# Design review: a nanobody against Rad50

The target was the DNA repair protein Rad50 from Arcobacteraceae, possibly a single domain of it.

Target sequence: MSNIKNELKEVVEVTMLPEVEAYLEDLLKLLENNEATEDDIEAIKEMESFMVELQNIVESINTNQINDTQASEVYDKIMTLIDEHKEH

Starting nanobody (VHH), numbered sequentially along the chain: EVQLVESGGGLVQPGGSLTLSCAASGFTISGLSLAWYRQAPGKKRELVAYITPGGFTLYMKSVKGRFTISRDNAKNSVYLQMNSLRAEDTAVYYCAAIDRDEAVIYWGQGTLVTVSS

Folding the sequences together gives this model.
């Protein structure tokens, strides 16, 4: 597996997926307590969809369905999202 | 009438296994997220496992690798396979169906799981 594919898989599995899962758990607690707003409900749907996309990225790497150029483009997008989250 | 009915709870020794089942009636689960929650005496109800309509799963940290949530849309049912059970897993387990579009959670009545030597 190439270096860029390894780095992409690591950032998705170690950083992005745990953060999305934690946020989804928090949103589900709001829904459980009847405290969820319409924005929170939409965020639940968005996080579930994003979790699927992240898992599909990992699966594509594991089954050799993306090349280094594609992996680099996805990596840059992921790193941009991480940087925006950290600054907010 | 909308109803979720849990079954499969009981007394089991540490290290043992149980399978919980939950059957839904009066609505279809296929578009809903499903969950198992548990509540131990004197504690708040907590999310144990969660499964999306697409089949992706999320588990609380203490049960990951030991518990498996699954769904069978054709049988309108959700399951929790519990392995390597520990005393701290003792709780009433609740099935939940989460309708995100209507912002509603349907709750079952619960099934007691007791892990004791």
């Amino acid at each position: 597996m190439s270096n860029i594919k390894n780095e992409l898989k690591e950032v998705v599995e170690v950083t992005m997926l745990p953060e999305v899962e934690a946020y989804l758990e928090d949103l589900l607690k709001l829904l459980e307590n009847n405290e969820a707003t319409e924005d929170d409900i939409e965020a639940i749907k968005e996080m579930e969809s994003f979790m699927v996309e992240l898992q599909n990225i990992v699966e594509s790497i594991n089954t050799n369905q993306i090349n280094d150029t594609q992996a680099s483009e996805v990596y840059d997008k992921i790193m941009t999202l991480i940087d925006e989250h950290k600054e907010h | 009438e909308v109803q979720l009915v849990e079954s499969g709870g009981g007394l089991v020794q540490p290290g043992g296994s149980l399978t919980l089942s939950c059957a839904a009636s009066g609505f279809t689960i296929s578009g809903l997220s499903l969950a198992w929650y548990r509540q131990a005496p004197g504690k708040k109800r907590e999310l144990v496992a969660y499964i999306t309509p697409g089949g992706f799963t999320l588990y609380m940290k203490s049960v990951k690798g030991r518990f498996t949530i699954s769904r069978d849309n054709a049988k309108n049912s959700v399951y929790l396979q519990m392995n390597s059970l520990r005393a701290e897993d003792t709780a009433v387990y609740y099935c939940a169906a989460i309708d995100r579009d209507e912002a509603v959670i349907y709750w079952g009545q619960g099934t007691l799981v007791t892990v004791s030597s």

Every structure and every shift in binding described here was predicted, not measured.

## 1. S33D/R100D

The S33D/R100D mutant was classified as strongly affinity-reducing in the prediction, so the starting design remained the baseline. Binder Ser33 in CDR1 had hydrogen-bonded to target Glu48, while Arg100 in CDR3 had formed a salt bridge with that glutamate and rested against target Ile44. The mutant could not be placed reliably. Two new carboxylates near Glu48 probably repelled it, although neither change was tested separately.

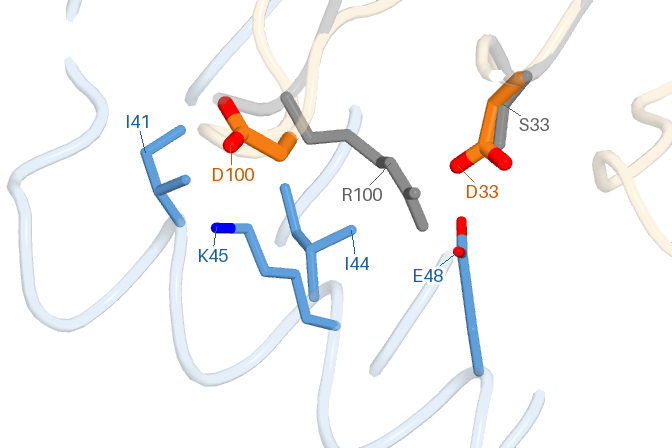
S33D/R100D laid onto the baseline pose, with old side chains in gray, new ones in orange, and target Ile41, Ile44, Lys45 and Glu48 in blue. Dashes in these pictures mark polar contacts in a single prediction; the text counts only contacts that most of the models share.

## 2. S33Y

On this prediction, S33Y would make binding much weaker, and it was dropped. The small binder serine had offered its hydroxyl to target Glu48; with tyrosine, no dependable binding mode emerged. Tyrosine carries its hydroxyl at the far end of a rigid ring, which may have been too long for the space.

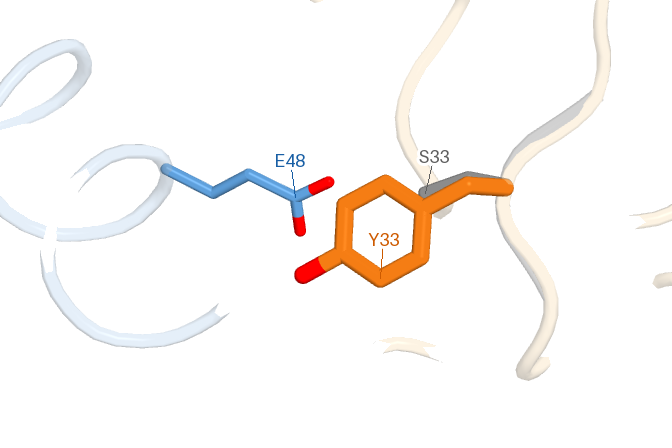
S33Y overlaid on the baseline pose, beside target Glu48.

## 3. L58A

The computed verdict on L58A was reduced binding, and leucine stayed. Binder Leu58 in CDR2 had lain against target Glu21 and Glu25, whereas the alanine mutant's position on the target was uncertain. Glutamate has a nonpolar stem beneath its charged tip, and a lone methyl group was probably too short to reach such surfaces.

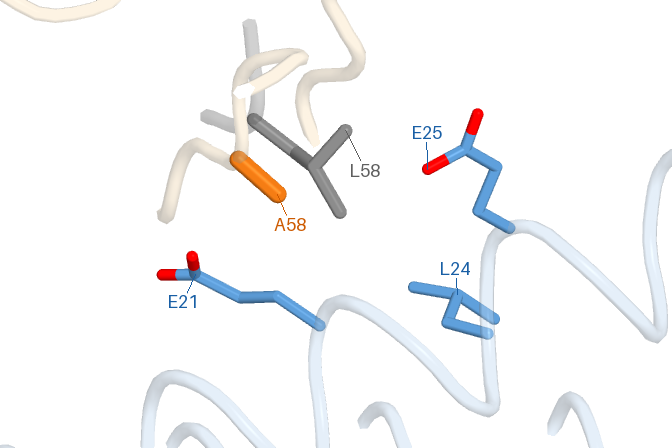
L58A with target Glu21, Leu24 and Glu25.

## 4. R100L

As a result of R100L, predicted affinity increased, and this mutant became the baseline. Binder Leu100 gave up arginine's salt bridge to target Glu48, kept the contact with Ile44 and added one with Lys45. In the binder framework, Tyr37 gained a hydrogen bond to target Glu32 as Arg45 lost its salt bridge to that residue. An isoleucine and the stem of a lysine make a plausible seat for leucine, and removing a positive charge near target Lys45 may also have helped.

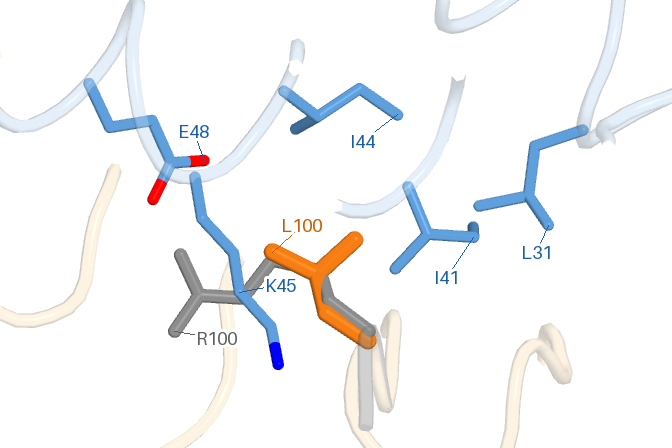
R100L among target Leu31, Ile41, Ile44, Lys45 and Glu48.

## 5. L58V

Taken alone, the L58V mutant was expected to bind about as tightly as the baseline, which was kept. In that baseline, binder Leu58 touched target Glu21 and Leu24; valine touched Glu21 and Met51. Trading one hydrophobic neighbor for another apparently cost little, suggesting that valine retained enough of the bulk that alanine had lacked.

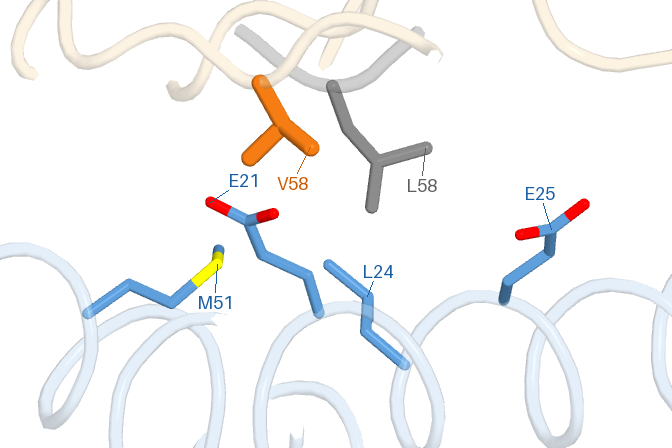
L58V with target Glu21, Leu24, Glu25 and Met51.

## 6. S33H

Against the target, the S33H mutant was predicted to perform on par with the baseline and was not adopted. Binder His33 preserved the hydrogen bond to target Glu48 and also leaned against that residue, while binder Leu100 picked up target Ile41. A ring smaller than tyrosine's seemed to fit, at least alongside Leu100, but the added contact brought no clear benefit.

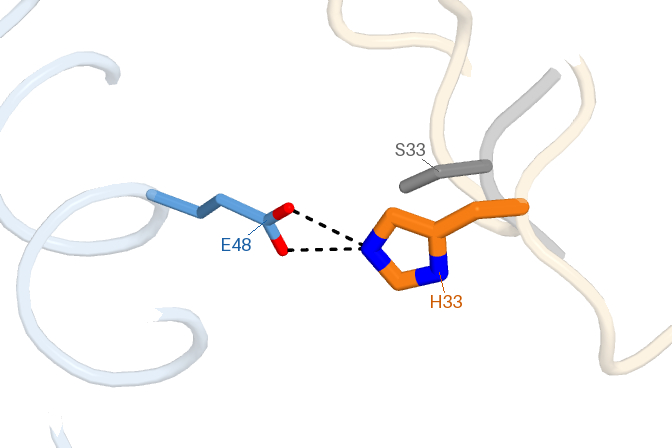
S33H next to target Glu48.

## 7. Y50K

The prediction classed Y50K as sharply affinity-reducing, and the baseline stood. Binder Tyr50 in CDR2 had done two jobs, packing against target Leu24, Leu28 and Glu48 and hydrogen-bonding to that glutamate. The lysine mutant gave no trustworthy complex. Lysine could in principle pair with Glu48, but a flexible, charged chain was probably a poor substitute for an aromatic ring over two leucines.

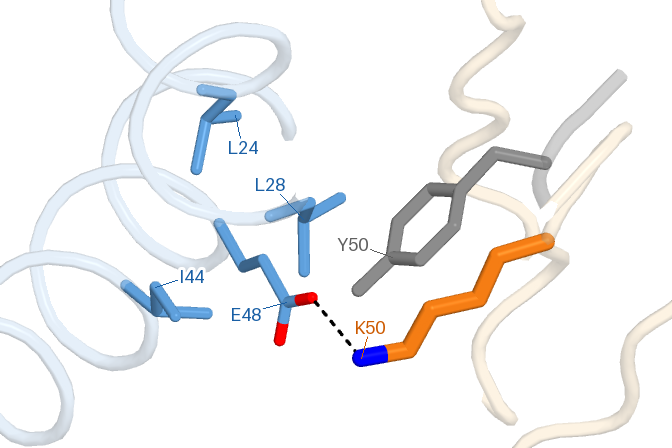
Y50K with target Leu24, Leu28, Ile44 and Glu48.

## 8. I98W

As modelled, I98W made binding far weaker, so isoleucine was retained. Binder Ile98 in CDR3 had only grazed target Leu31, yet tryptophan left the nanobody without a well-defined placement. The large indole may have crowded the interface or disturbed the loop; light contact did not necessarily mean spare room.

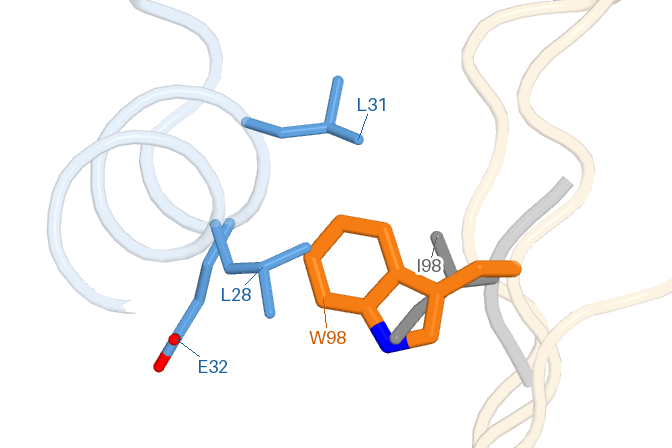
I98W near target Leu28, Leu31 and Glu32.

## 9. L100W/I105R

For L100W/I105R, the predicted verdict was greatly reduced binding, and neither change was kept. In the binder's CDR3, Leu100 had sat against target Ile44 and Lys45, and Ile105 against target Leu31 and Glu32. The mutant's structure was too uncertain to read contacts from. Tryptophan may have been too bulky, or arginine ill suited to covering Leu31 despite the nearby acid, but the two effects could not be separated.

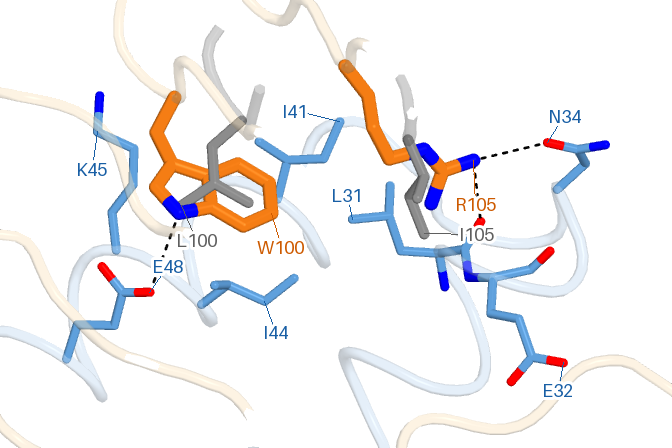
L100W/I105R with target residues including Leu31, Glu32, Ile44 and Lys45.

## 10. T52Y

After T52Y, computed affinity held, and the baseline did not move. Binder Thr52 in CDR2 had contacted target Glu48, and tyrosine extended that reach to target Val52. Binder Phe56 also gained target Leu24 and Glu48. However, binder Tyr37 lost its hydrogen bond to target Glu32, and binder Tyr50 its packing against Glu48, so gains and losses may have cancelled.

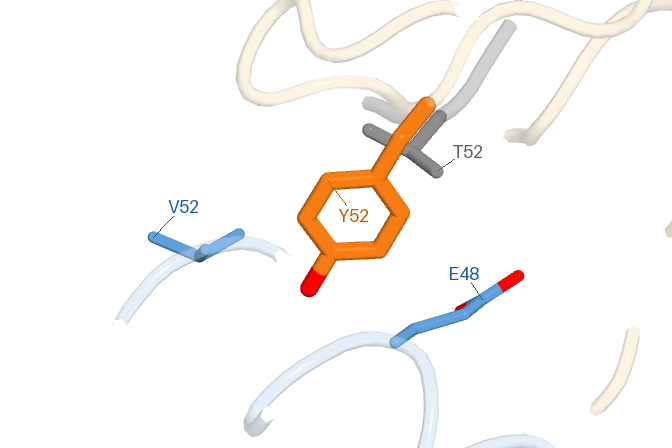
T52Y beside target Glu48 and Val52.

## 11. L100Y

On its own, L100Y was expected to give looser binding than the baseline, and leucine remained. Binder Tyr100 kept leucine's contacts with target Ile44 and Lys45, added Ile41 and Glu48, and hydrogen-bonded to the latter. These richer contacts did not explain the decline. One possibility was that fitting a rigid ring and stripping water from its hydroxyl cost more than the new interactions returned.

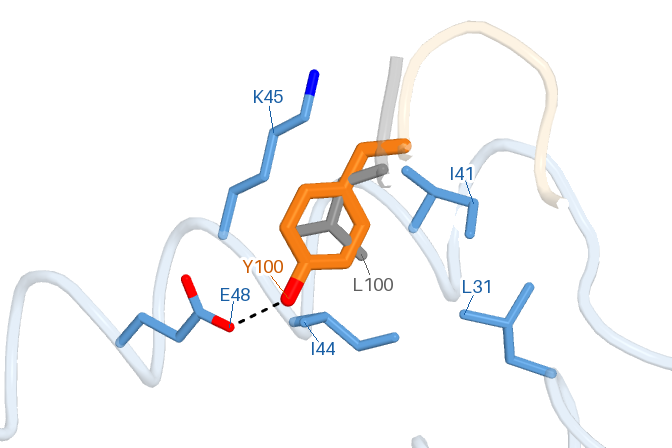
L100Y among target Leu31, Ile41, Ile44, Lys45 and Glu48.

## 12. S33A

The S33A mutant matched the baseline in predicted performance, and serine was kept. Binder Ala33 could not hydrogen-bond to target Glu48 and scarcely reached it, so that bond appeared dispensable. With alanine, serine and histidine all tolerated, the earlier tyrosine result looked more like a size limit than a lost polar interaction.

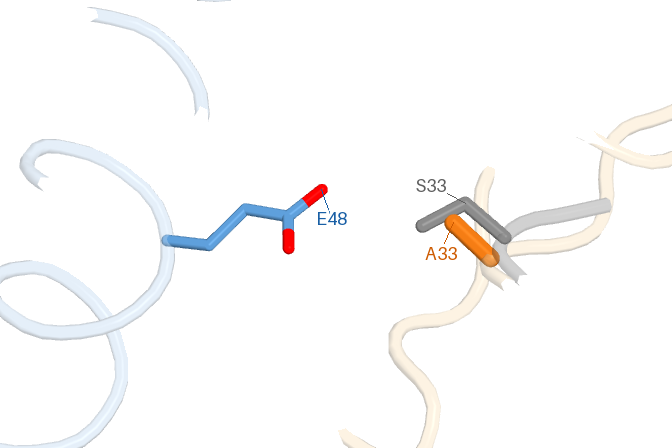
S33A next to target Glu48.

## 13. A103D

A103D was classified as heavily affinity-reducing in the model and was set aside. Like the alanine it replaced in CDR3, binder Asp103 lay against target Ile41. Elsewhere, target Glu32 regained its salt bridge with binder Arg45 and lost its hydrogen bond with binder Tyr37. The likely penalty was pressing a carboxylate against a hydrophobic side chain, which cannot replace the water a charge gives up.

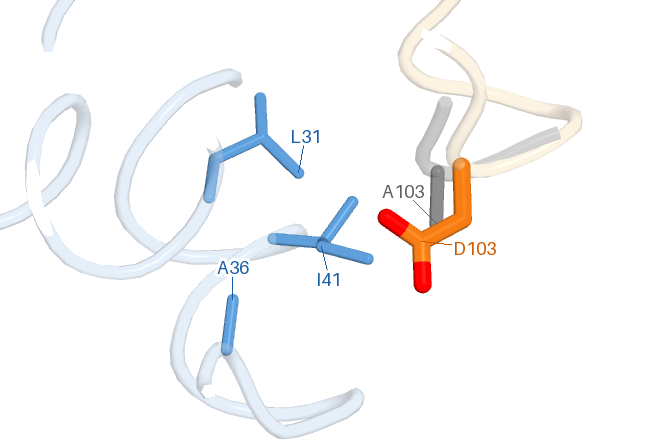
A103D with target Leu31, Ala36 and Ile41.

## 14. F56Q

On this prediction, F56Q would leave binding essentially no different, and it was not carried forward. Binder Phe56 in CDR2 had rested on target Val52 and Gln55, and glutamine met the same pair. That a polar amide could stand in suggested the aromatic ring was contributing little overall.

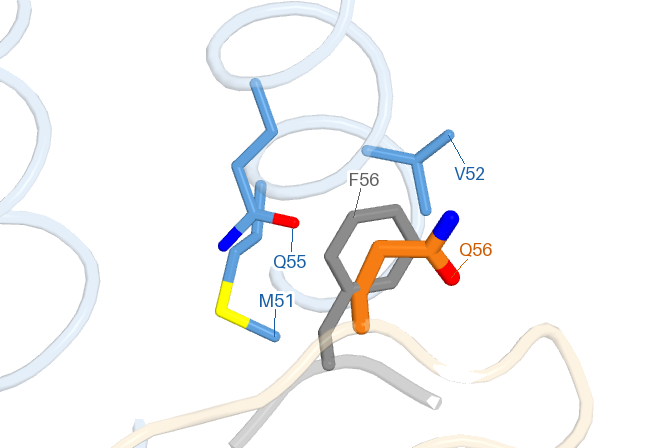
F56Q with target Met51, Val52 and Gln55.

## 15. L58M/V104T

The modelled verdict on L58M/V104T was greatly improved binding, and both changes joined R100L in the baseline. Binder Met58 kept leucine's contacts with target Glu21 and Leu24 while also reaching Met51. Nearby, binder Thr57 gained a backbone hydrogen bond to target Gln55 and binder Phe56 met target Asn56, although binder Tyr50 lost target Leu24. In CDR3, Thr104 only brushed target Leu31, as valine had.

Methionine's longer, flexible chain may have spanned a patch that leucine and valine each covered in part. The contacts thus pointed toward CDR2, but without single mutants neither change could be credited.

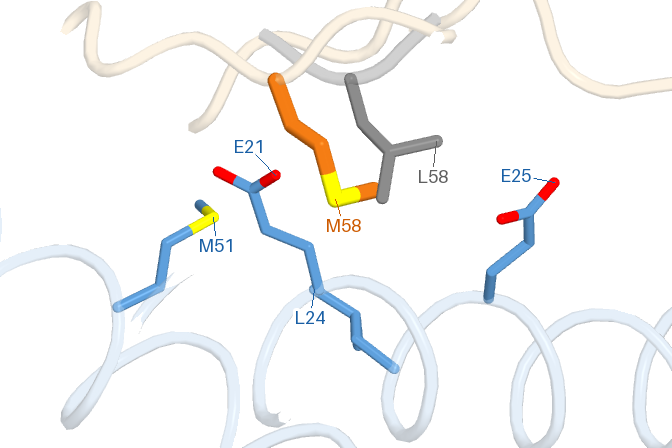
The L58M change with target Glu21, Leu24, Glu25 and Met51.

## 16. T57V/L100F

As a result of T57V/L100F, predicted affinity fell steeply, and the pair was discarded. Binder Phe100 added target Ile41 and Glu48 to leucine's contacts. Binder Val57 lost the backbone hydrogen bond to target Gln55 and made no consistent contact. Beside it, binder Met58 lost target Met51, Phe56 exchanged target Val52 and Asn56 for Met51, and Tyr50 regained target Leu24.

Valine has the same backbone groups as threonine, so the lost bond suggested that CDR2 had shifted. Phenylalanine may also have shared tyrosine's drawback of a rigid ring at position 100; either change could have been responsible.

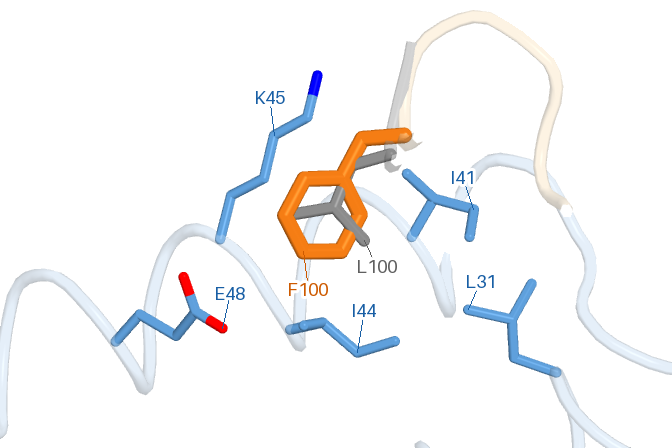
The L100F change among target Leu31, Ile41, Ile44, Lys45 and Glu48.

## 17. A103Y

Taken alone, the A103Y mutant was expected to bind far less tightly than the baseline, so alanine stayed. Binder Tyr103 retained target Ile41 and reached Glu38. Binder Leu100 gained target Ile41 and Tyr50 gained target Leu24, but Phe56 lost target Asn56 and Met58 lost target Met51. Effects as distant as CDR2 suggested that the ring had nudged the whole nanobody. Together with the aspartate result, this implied a snug site suited to a small nonpolar residue.

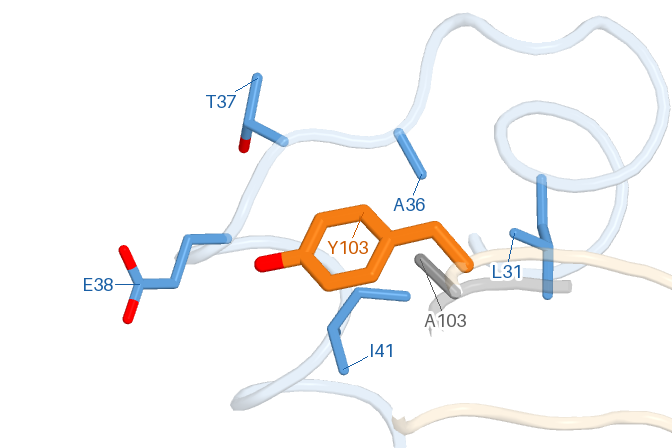
A103Y with target Leu31, Ala36, Thr37, Glu38 and Ile41.

## 18. F56A

Against the target, the F56A mutant was predicted to outperform the baseline, and it took over that role. Binder Phe56 had contacted target Val52, Gln55 and Asn56; alanine settled against target Met51 and Val52. Binder Tyr50 recovered target Leu24, while framework Trp107 lost target Glu32. A methyl group may have let CDR2 seat more comfortably on the helix than a large side chain allowed, which would also fit glutamine's neutral result on the earlier baseline.

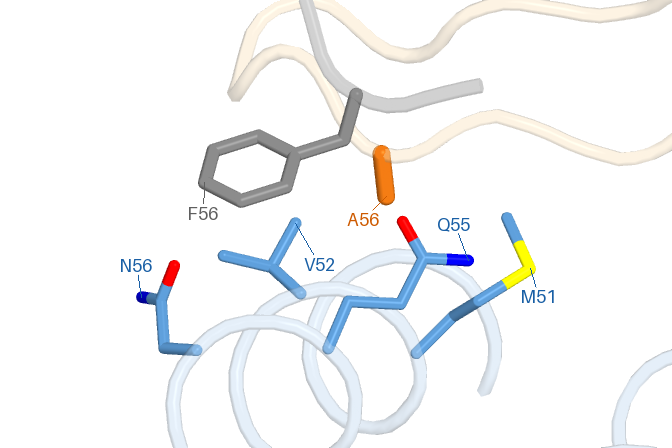
F56A with target Met51, Val52, Gln55 and Asn56.

## 19. T52V

The computed classification of T52V was affinity-neutral, and threonine was retained. Binder Val52 lay against target Glu48 just as the similarly shaped threonine had. The hydroxyl therefore seemed unnecessary, and since tyrosine had also been tolerated, the position appeared permissive.

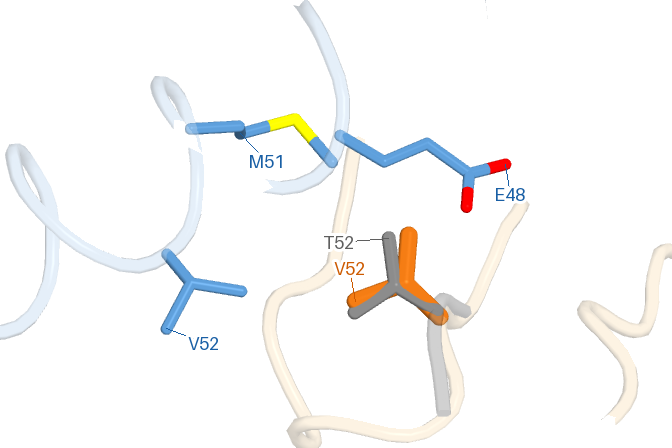
T52V beside target Glu48, Met51 and Val52.

## The best design and what this target wants

The best design carried F56A/L58M/R100L/V104T. It was predicted to bind far better than the starting nanobody, and its interface was modelled with confidence.

Final sequence: EVQLVESGGGLVQPGGSLTLSCAASGFTISGLSLAWYRQAPGKKRELVAYITPGGATMYMKSVKGRFTISRDNAKNSVYLQMNSLRAEDTAVYYCAAIDLDEATIYWGQGTLVTVSS

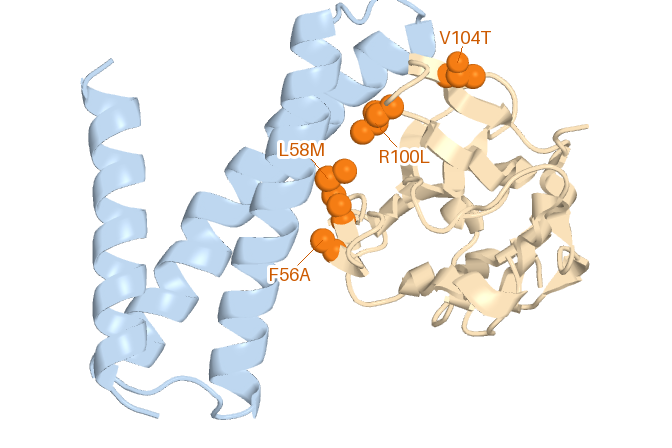
The whole final complex, with the target in pale blue, the binder in pale orange and the side chains that differ from the start as orange spheres.

The predictions favored modestly sized nonpolar side chains fitted to the hydrophobic patches of this acidic, helical surface. In the binder's CDR2, that meant a small alanine at 56 against target Met51 and Val52, and methionine at 58 across target Glu21, Leu24, Glu25 and Met51, though methionine was only tested together with V104T. In CDR3, it meant Leu100 on target Ile44 and Lys45, Ala103 on target Ile41, and probably Ile105 on target Leu31 and Glu32. Binder Tyr50 was the aromatic to keep, covering target Leu24 and Leu28 while hydrogen-bonding to Glu48.

Polar links completed the modelled interface: binder Tyr37 to target Glu32, a backbone hydrogen bond between binder Thr57 and target Gln55, and a salt bridge from binder Asp101 to target Lys45. None of these was tested in isolation. Facing target Glu48, the binder had some freedom, accepting serine, alanine or histidine at 33 and threonine, valine or tyrosine at 52.

The predictions disfavored large rings at binder positions 33, 98, 100 and 103, lysine at 50, aspartate at 103, paired aspartates near target Glu48, and trimming position 58 to alanine. Extra contacts alone were a poor guide: predicted binding improved when a salt bridge gave way to aliphatic packing, and again when a ring gave way to a methyl group.